Researcher: The target is a HEAT repeat domain-containing protein from Rhodospirillales: MMARNNSLDSVEKARLLRGLAFRVHRKQPCPEALAEMLGEESRGGRHRIFSAALDLISEEGVLPALQAIDLIGDEAAAIMAAVLDANDHRLLSAALGRLADHIERTA

The starting nanobody, numbered sequentially rather than by an antibody scheme, is: QLQLVESGGGLVQAGGSLRLSCTASGSVDYMGWFRQGPGKEREFVASITWSSGSTYYVDSVKGRFTISRDNAKNTLYLQMNSLKSEDTAVYYCAAATSLLSVFDFHWGKGTRVTVSS

Modeller: Every structure and change in binding here is predicted, not measured.

Researcher: How do leucine 99 to phenylalanine and phenylalanine 103 to glutamine together alter the binder's interaction with the target?

Modeller: The predicted interaction is greatly diminished. Originally, binder Leu99 touches target Ala82 and Leu91, while binder Phe103 meets target Ala76, Leu99 and His102. The variant has no reliable placement, and either edit could be responsible. The starting design remains the reference, which changes only when a variant improves on it.

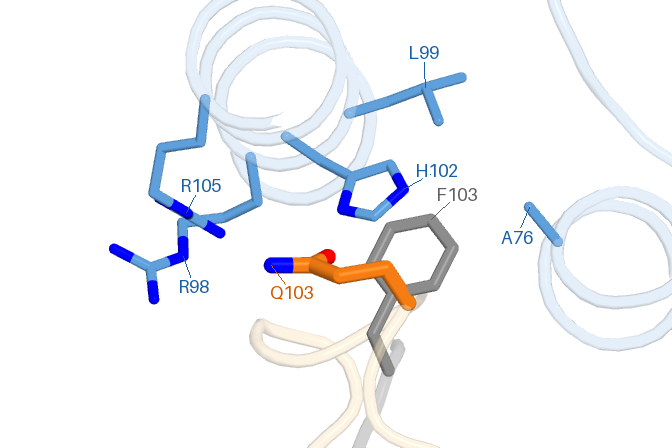
Phenylalanine 103 to glutamine, old side chain gray and new orange, with target Ala76, Leu99 and His102 in blue. In every panel, a dashed line is a polar contact in that particular model; the text goes by what most predictions agree on, which may be fewer bonds.

Researcher: What do serine 52 to asparagine and valine 102 to alanine do to the bound state?

Modeller: The modelled bound state is destabilised. In the reference, binder Ser52 hydrogen-bonds to target Asp85, and binder Val102 rests against target Ile79. The variant's position is uncertain, so contacts cannot settle the cause.

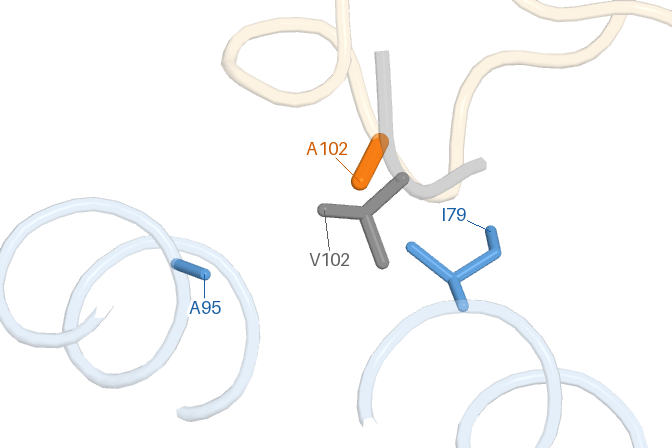
Valine 102 to alanine, with target Ile79 and Ala95.

Researcher: True or false: changing both leucine 99 and leucine 100 to tryptophan alters predicted binding.

Modeller: True; it is expected to bind far less well. Both binder leucines touch target Leu91. Bulky indole rings may not fit there, though no dependable pose confirms that.

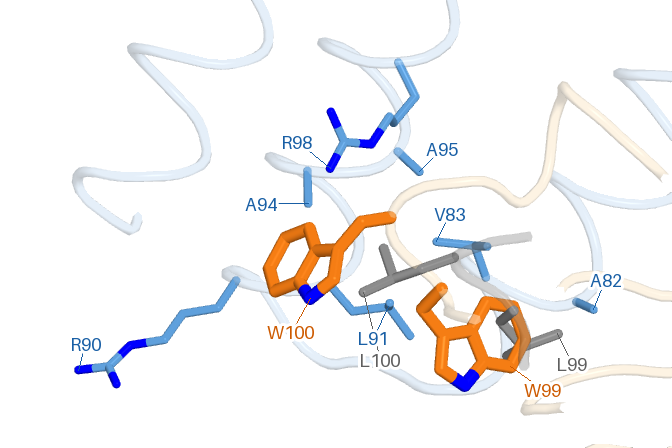
Leucines 99 and 100 to tryptophan, with target Ala82, Leu91 and Arg98.

Researcher: How do tyrosine 30 to aspartate and serine 47 to phenylalanine affect the interaction?

Modeller: The computed interaction is much diminished. Binder Tyr30 covers target Ala78, Ile79 and Ala82, and binder Ser47 grazes that Ala78. Charge beside a nonpolar patch or added bulk could be costly, but the variant cannot be placed confidently.

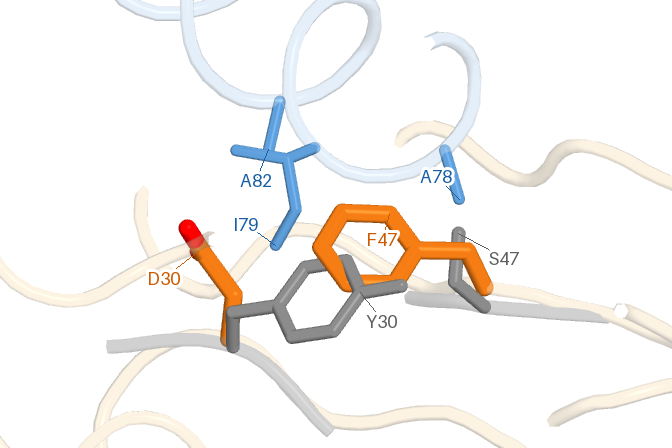
Tyrosine 30 to aspartate and serine 47 to phenylalanine, overlaid on the reference pose, with target Ala78, Ile79 and Ala82.

Researcher: How would you characterise the bound state with threonine 49 to phenylalanine?

Modeller: It is predicted to be destabilised. Binder Thr49 only brushes target Ala82 and Asp85. There may be too little room for a ring, although the new pose is unresolved.

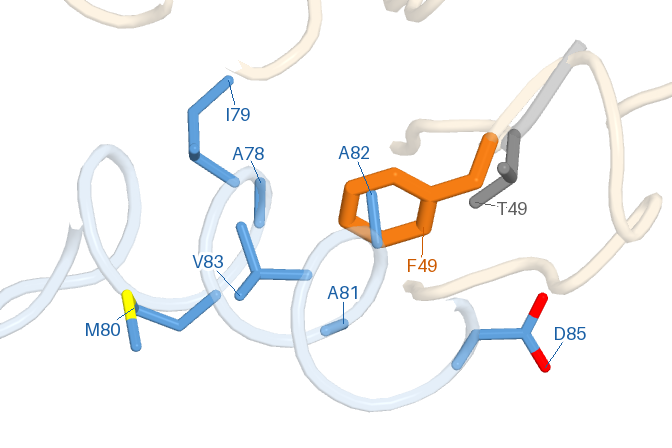
Threonine 49 to phenylalanine, overlaid on the reference pose, with target Ala78, Ala82 and Asp85.

Researcher: True or false: phenylalanine 105 to tryptophan alters predicted binding.

Modeller: True; it is expected to bind far better, and this variant becomes the reference. Binder Trp105 keeps the contact with target Ile79 and adds a hydrogen bond to target Glu75. Tryptophan's ring NH, which phenylalanine lacks, plausibly suits this meeting of nonpolar and acidic surface. Elsewhere, binder Val58 reaches target Asp74, while binder Ser52 and Ser54 lose their bonds to target Asp85.

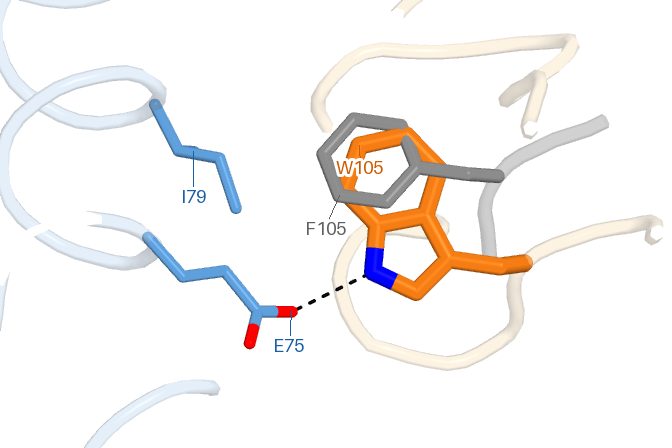
Phenylalanine 105 to tryptophan, with target Glu75 and Ile79.

Researcher: How does leucine 100 to lysine alter the interaction?

Modeller: The predicted interaction is diminished. Binder Leu100 lies against target Leu91 and Ala94. Lysine keeps the backbone hydrogen bond to target Arg98 but loses that packing, suggesting this patch prefers a hydrophobic side chain.

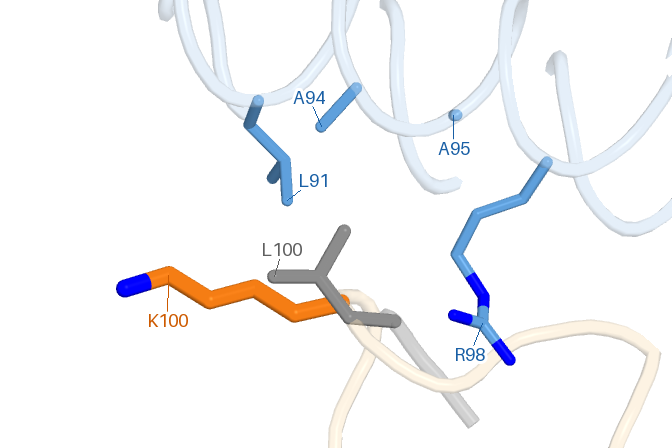
Leucine 100 to lysine, with target Leu91, Ala94 and Arg98.

Researcher: What happens to the bound state with threonine 49 to valine and valine 102 to leucine?

Modeller: Its computed stability is essentially unaltered, so neither edit is kept. Binder Val49 sits more firmly against target Ala82, and binder Leu102 extends beyond target Ile79 to Ala95 and Arg98. The added contact brings no evident benefit.

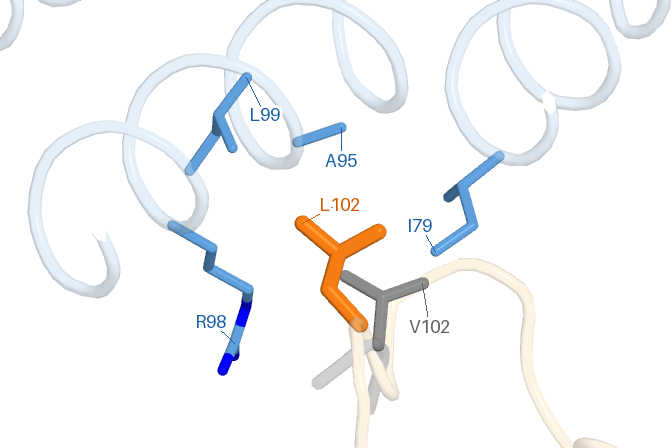
Valine 102 to leucine, with target Ile79, Ala95 and Arg98.

Researcher: True or false: tyrosine 30 to leucine with valine 102 to leucine alters predicted binding.

Modeller: True; it is expected to bind better, and both edits enter the reference. Binder Leu30 still touches target Ile79, giving up tyrosine's hydrogen bonds to the target backbone and its contact with Ala82. Binder Leu102 reaches target Arg98 and Leu99 as well as Ile79, and binder Ser52 and Ser54 regain target Asp85. The leucines may fit this nonpolar surface better together, but neither edit is tested alone.

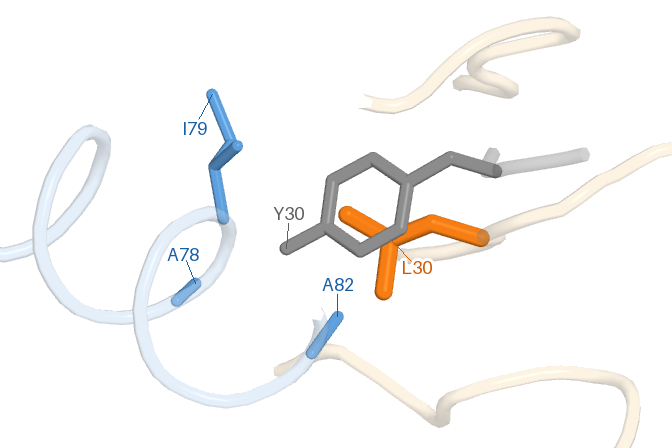
Tyrosine 30 to leucine, with target Ala78, Ile79 and Ala82.

Researcher: What does valine 28 to threonine do to the interaction?

Modeller: It leaves the predicted interaction about the same and is not kept. Neither side chain makes lasting contact with the target, which probably explains the indifference.

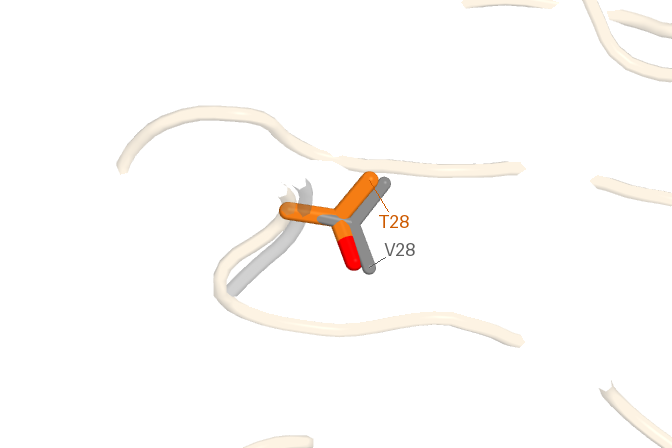
Valine 28 to threonine, with no target residue near enough to draw.

Researcher: How does the bound state respond to serine 52 to threonine and phenylalanine 103 to glutamate?

Modeller: The modelled bound state is destabilised. Binder Thr52 loses serine's bond to target Asp85. Binder Glu103 touches and hydrogen-bonds to target His102, but abandons the ring's contacts with target Glu75, Ala76 and Leu99. Either loss could matter.

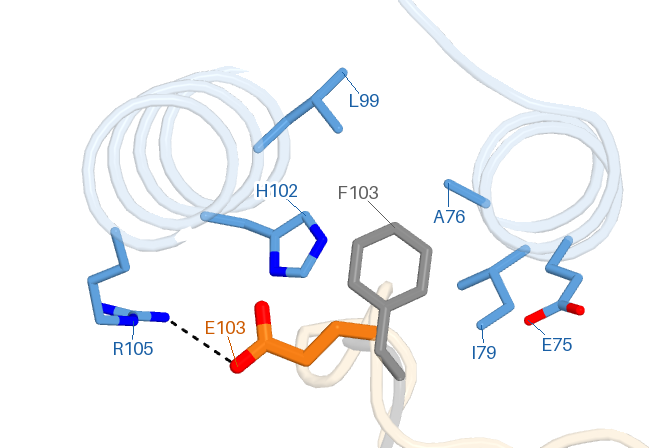
Phenylalanine 103 to glutamate, with target Glu75, Ala76, Leu99 and His102.

Researcher: True or false: threonine 49 to glutamate alters predicted binding.

Modeller: True; it is expected to bind less well. Binder Glu49 still touches target Ala82, but binder Ser52 loses its bond to target Asp85. Repulsion between the new carboxylate and that aspartate is a plausible cause.

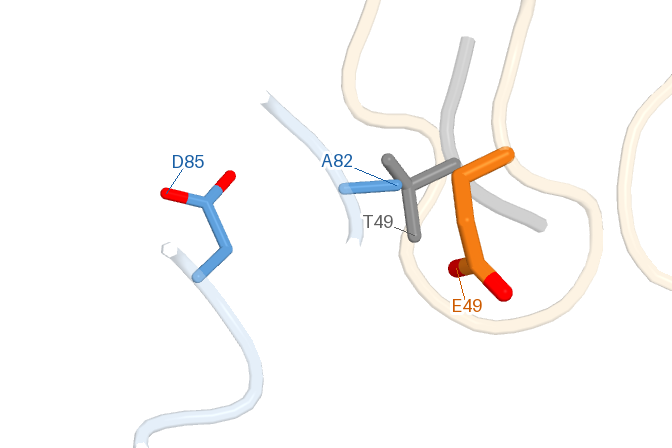
Threonine 49 to glutamate, with target Ala82 and Asp85.

Researcher: How does leucine 102 to aspartate change the interaction?

Modeller: The computed interaction is diminished. The binder trades leucine's packing against target Ile79, Arg98 and Leu99 for backbone hydrogen bonds with target His102 and Arg105. These apparently cannot replace hydrophobic contact, and a carboxylate is costly to remove from water.

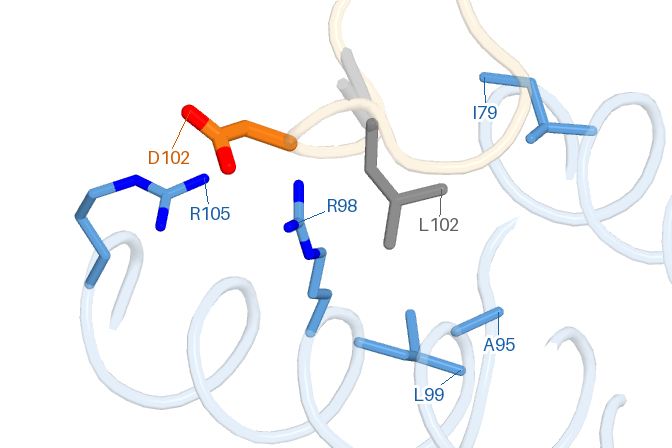
Leucine 102 to aspartate, with target Ile79, Arg98, Leu99 and Arg105.

Researcher: What is the impact of tyrosine 56 to arginine and leucine 99 to methionine on the bound state?

Modeller: It is predicted to be destabilised. Binder Tyr56 hydrogen-bonds to target Gln67 and Asp74 and lies over Ala77 and Ala78. Arginine instead touches target Ala81 and forms a salt bridge with Asp85. Binder Met99 retains target Ala82 and Val83 and adds Leu91. Losing tyrosine's contacts may outweigh these gains, though the edits are not separated.

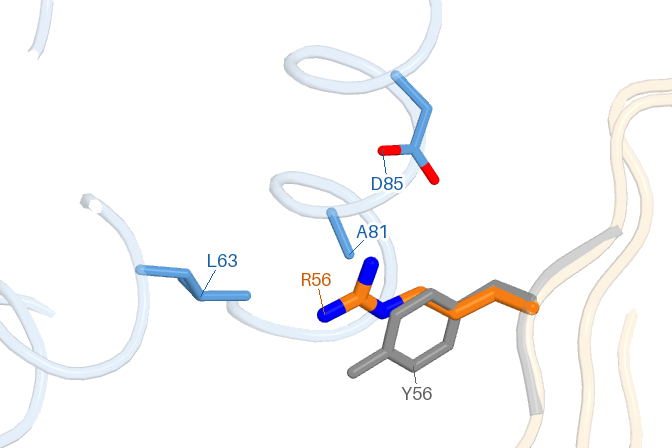
Tyrosine 56 to arginine, the old binder overlaid on the new pose, with target Leu63, Ala81 and Asp85.

Researcher: True or false: phenylalanine 103 to asparagine alters predicted binding.

Modeller: True; it is expected to bind less well. Binder Asn103 holds on to target His102 but no longer reaches Glu75, Ala76 or Leu99. This lone edit suggests that the site needs the broad nonpolar face phenylalanine supplies.

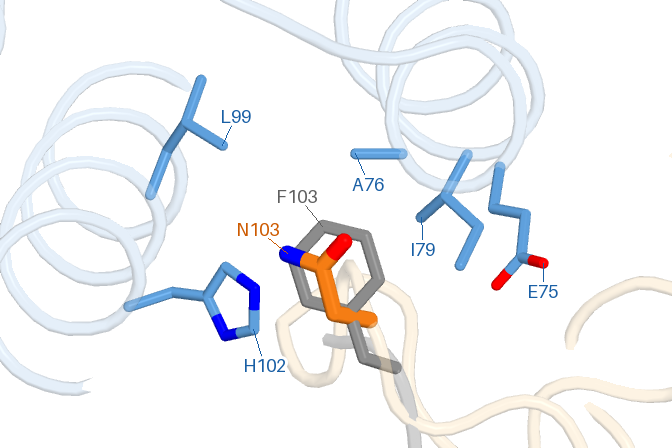
Phenylalanine 103 to asparagine, with target Glu75, Ala76, Leu99 and His102.

Researcher: How do leucine 100 to arginine and phenylalanine 103 to tryptophan alter the interaction?

Modeller: The modelled interaction is diminished. Binder Arg100, like lysine earlier, keeps only the backbone bond to target Arg98, losing Leu91, Ala94 and Ala95. Binder Trp103 exchanges target Glu75 and His102 for Ile79 and Arg98. Tryptophan's own effect remains unknown.

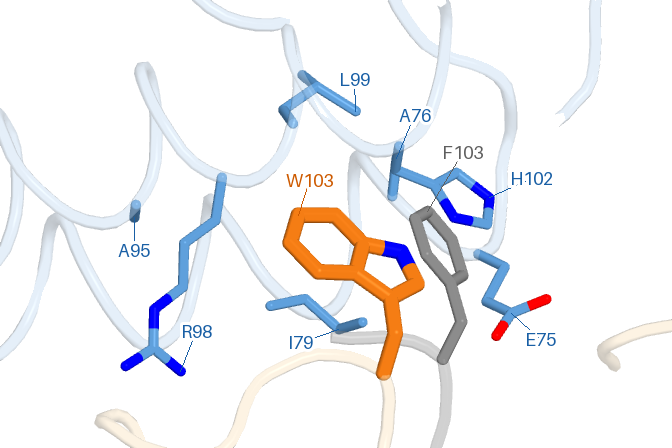
Phenylalanine 103 to tryptophan, with target Ala76, Ile79, Arg98, Leu99 and His102.

Researcher: How would you describe the bound state with threonine 49 to alanine?

Modeller: Its predicted stability is about the same, so threonine stays. Both residues touch target Ala82. Threonine's hydroxyl seems dispensable, and the variants here collectively point to a small, uncharged side chain.

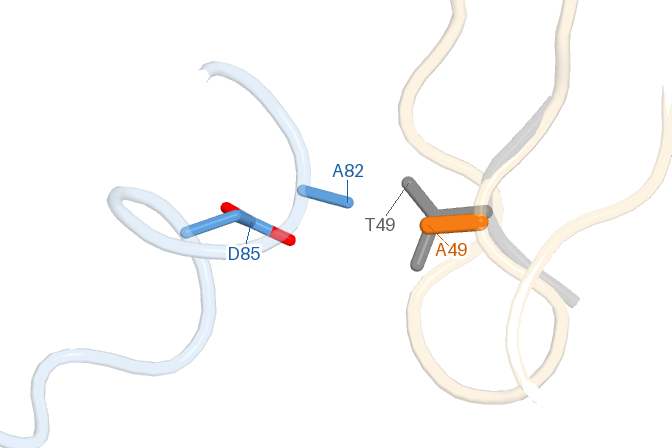
Threonine 49 to alanine, with target Ala82 and Asp85.

Researcher: True or false: tyrosine 56 to glycine alters predicted binding.

Modeller: True; it is expected to bind far less well. Glycine loses the hydrogen bonds to target Gln67 and Asp74 and uncovers Ala77 and Ala78. Binder Val58 also parts from target Asp74. The tyrosine appears to be an anchor, its ring fitting over the small alanines, though glycine's flexibility may add to the cost.

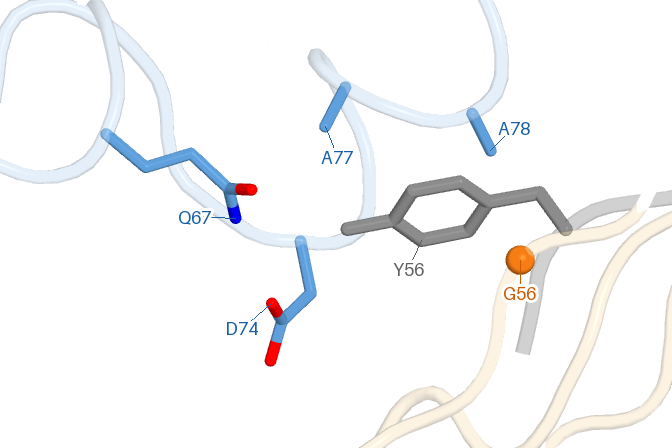
Tyrosine 56 to glycine, with target Gln67, Asp74, Ala77 and Ala78.

Researcher: What do tyrosine 56 to methionine and leucine 100 to valine do to the interaction?

Modeller: The computed interaction is greatly diminished. Binder Met56 loses tyrosine's hydrogen bonds and merely skims target Leu63 and Ala81. The shorter binder Val100 keeps target Leu91 and Ala94 but loses Ala95 and the backbone bond to Arg98. Both edits may contribute.

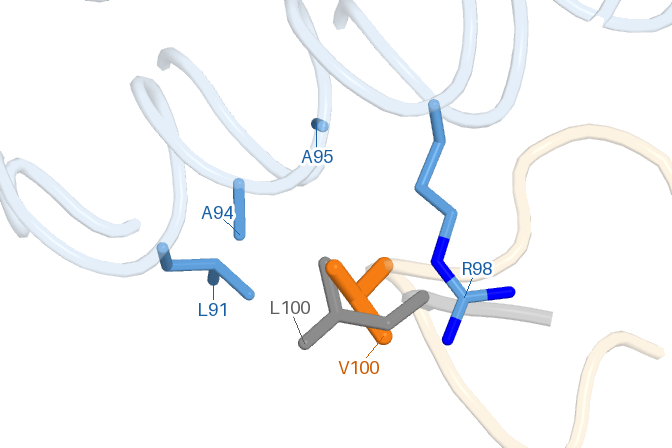
Leucine 100 to valine, with target Leu91, Ala94, Ala95 and Arg98.

Researcher: Which design is best overall?

Modeller: The one carrying tyrosine 30 to leucine, valine 102 to leucine and phenylalanine 105 to tryptophan. It is predicted to bind far better than the start, with a confidently modelled interface. Its sequence is: QLQLVESGGGLVQAGGSLRLSCTASGSVDLMGWFRQGPGKEREFVASITWSSGSTYYVDSVKGRFTISRDNAKNTLYLQMNSLKSEDTAVYYCAAATSLLSLFDWHWGKGTRVTVSS

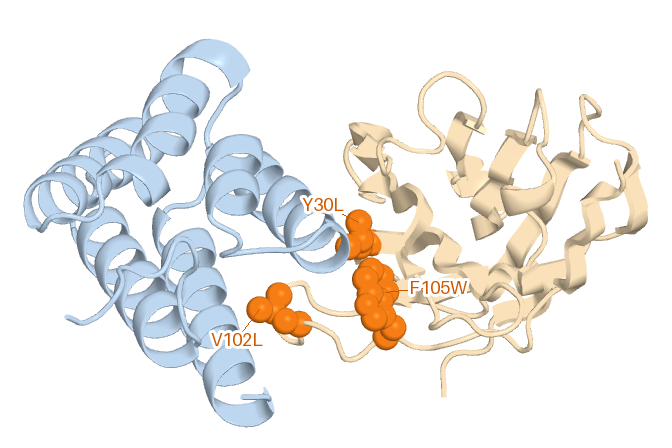
The final complex, target pale blue and binder pale orange, with binder Leu30, Leu102 and Trp105 as orange spheres.

Researcher: What does this target want from a binder?

Modeller: The predictions favour hydrophobic cover for its helices, with hydrogen bonds to the neighbouring polar residues. Single edits give the clearest support to binder Tyr56, bonding to target Gln67 and Asp74, and binder Trp105, spanning target Glu75 and Ile79. Each combines an aromatic ring with a hydrogen-bond donor.

They also favour binder Phe103 against target Ala76, Leu99 and His102, binder Leu100 against target Leu91 and Ala94, and binder Leu30 and Leu102 as a pair around target Ile79. Binder Ser52 and Ser54 bond to target Asp85, although a large predicted gain is possible without those bonds.

On the binder, the predictions argue against charge at 100 or 102, a small polar residue at 103, removing the ring at 56, bulk or negative charge at 49, and paired tryptophans at 99 and 100. A new hydrogen bond or salt bridge does not appear to repay the loss of well-fitted packing at 56, 102 or 103.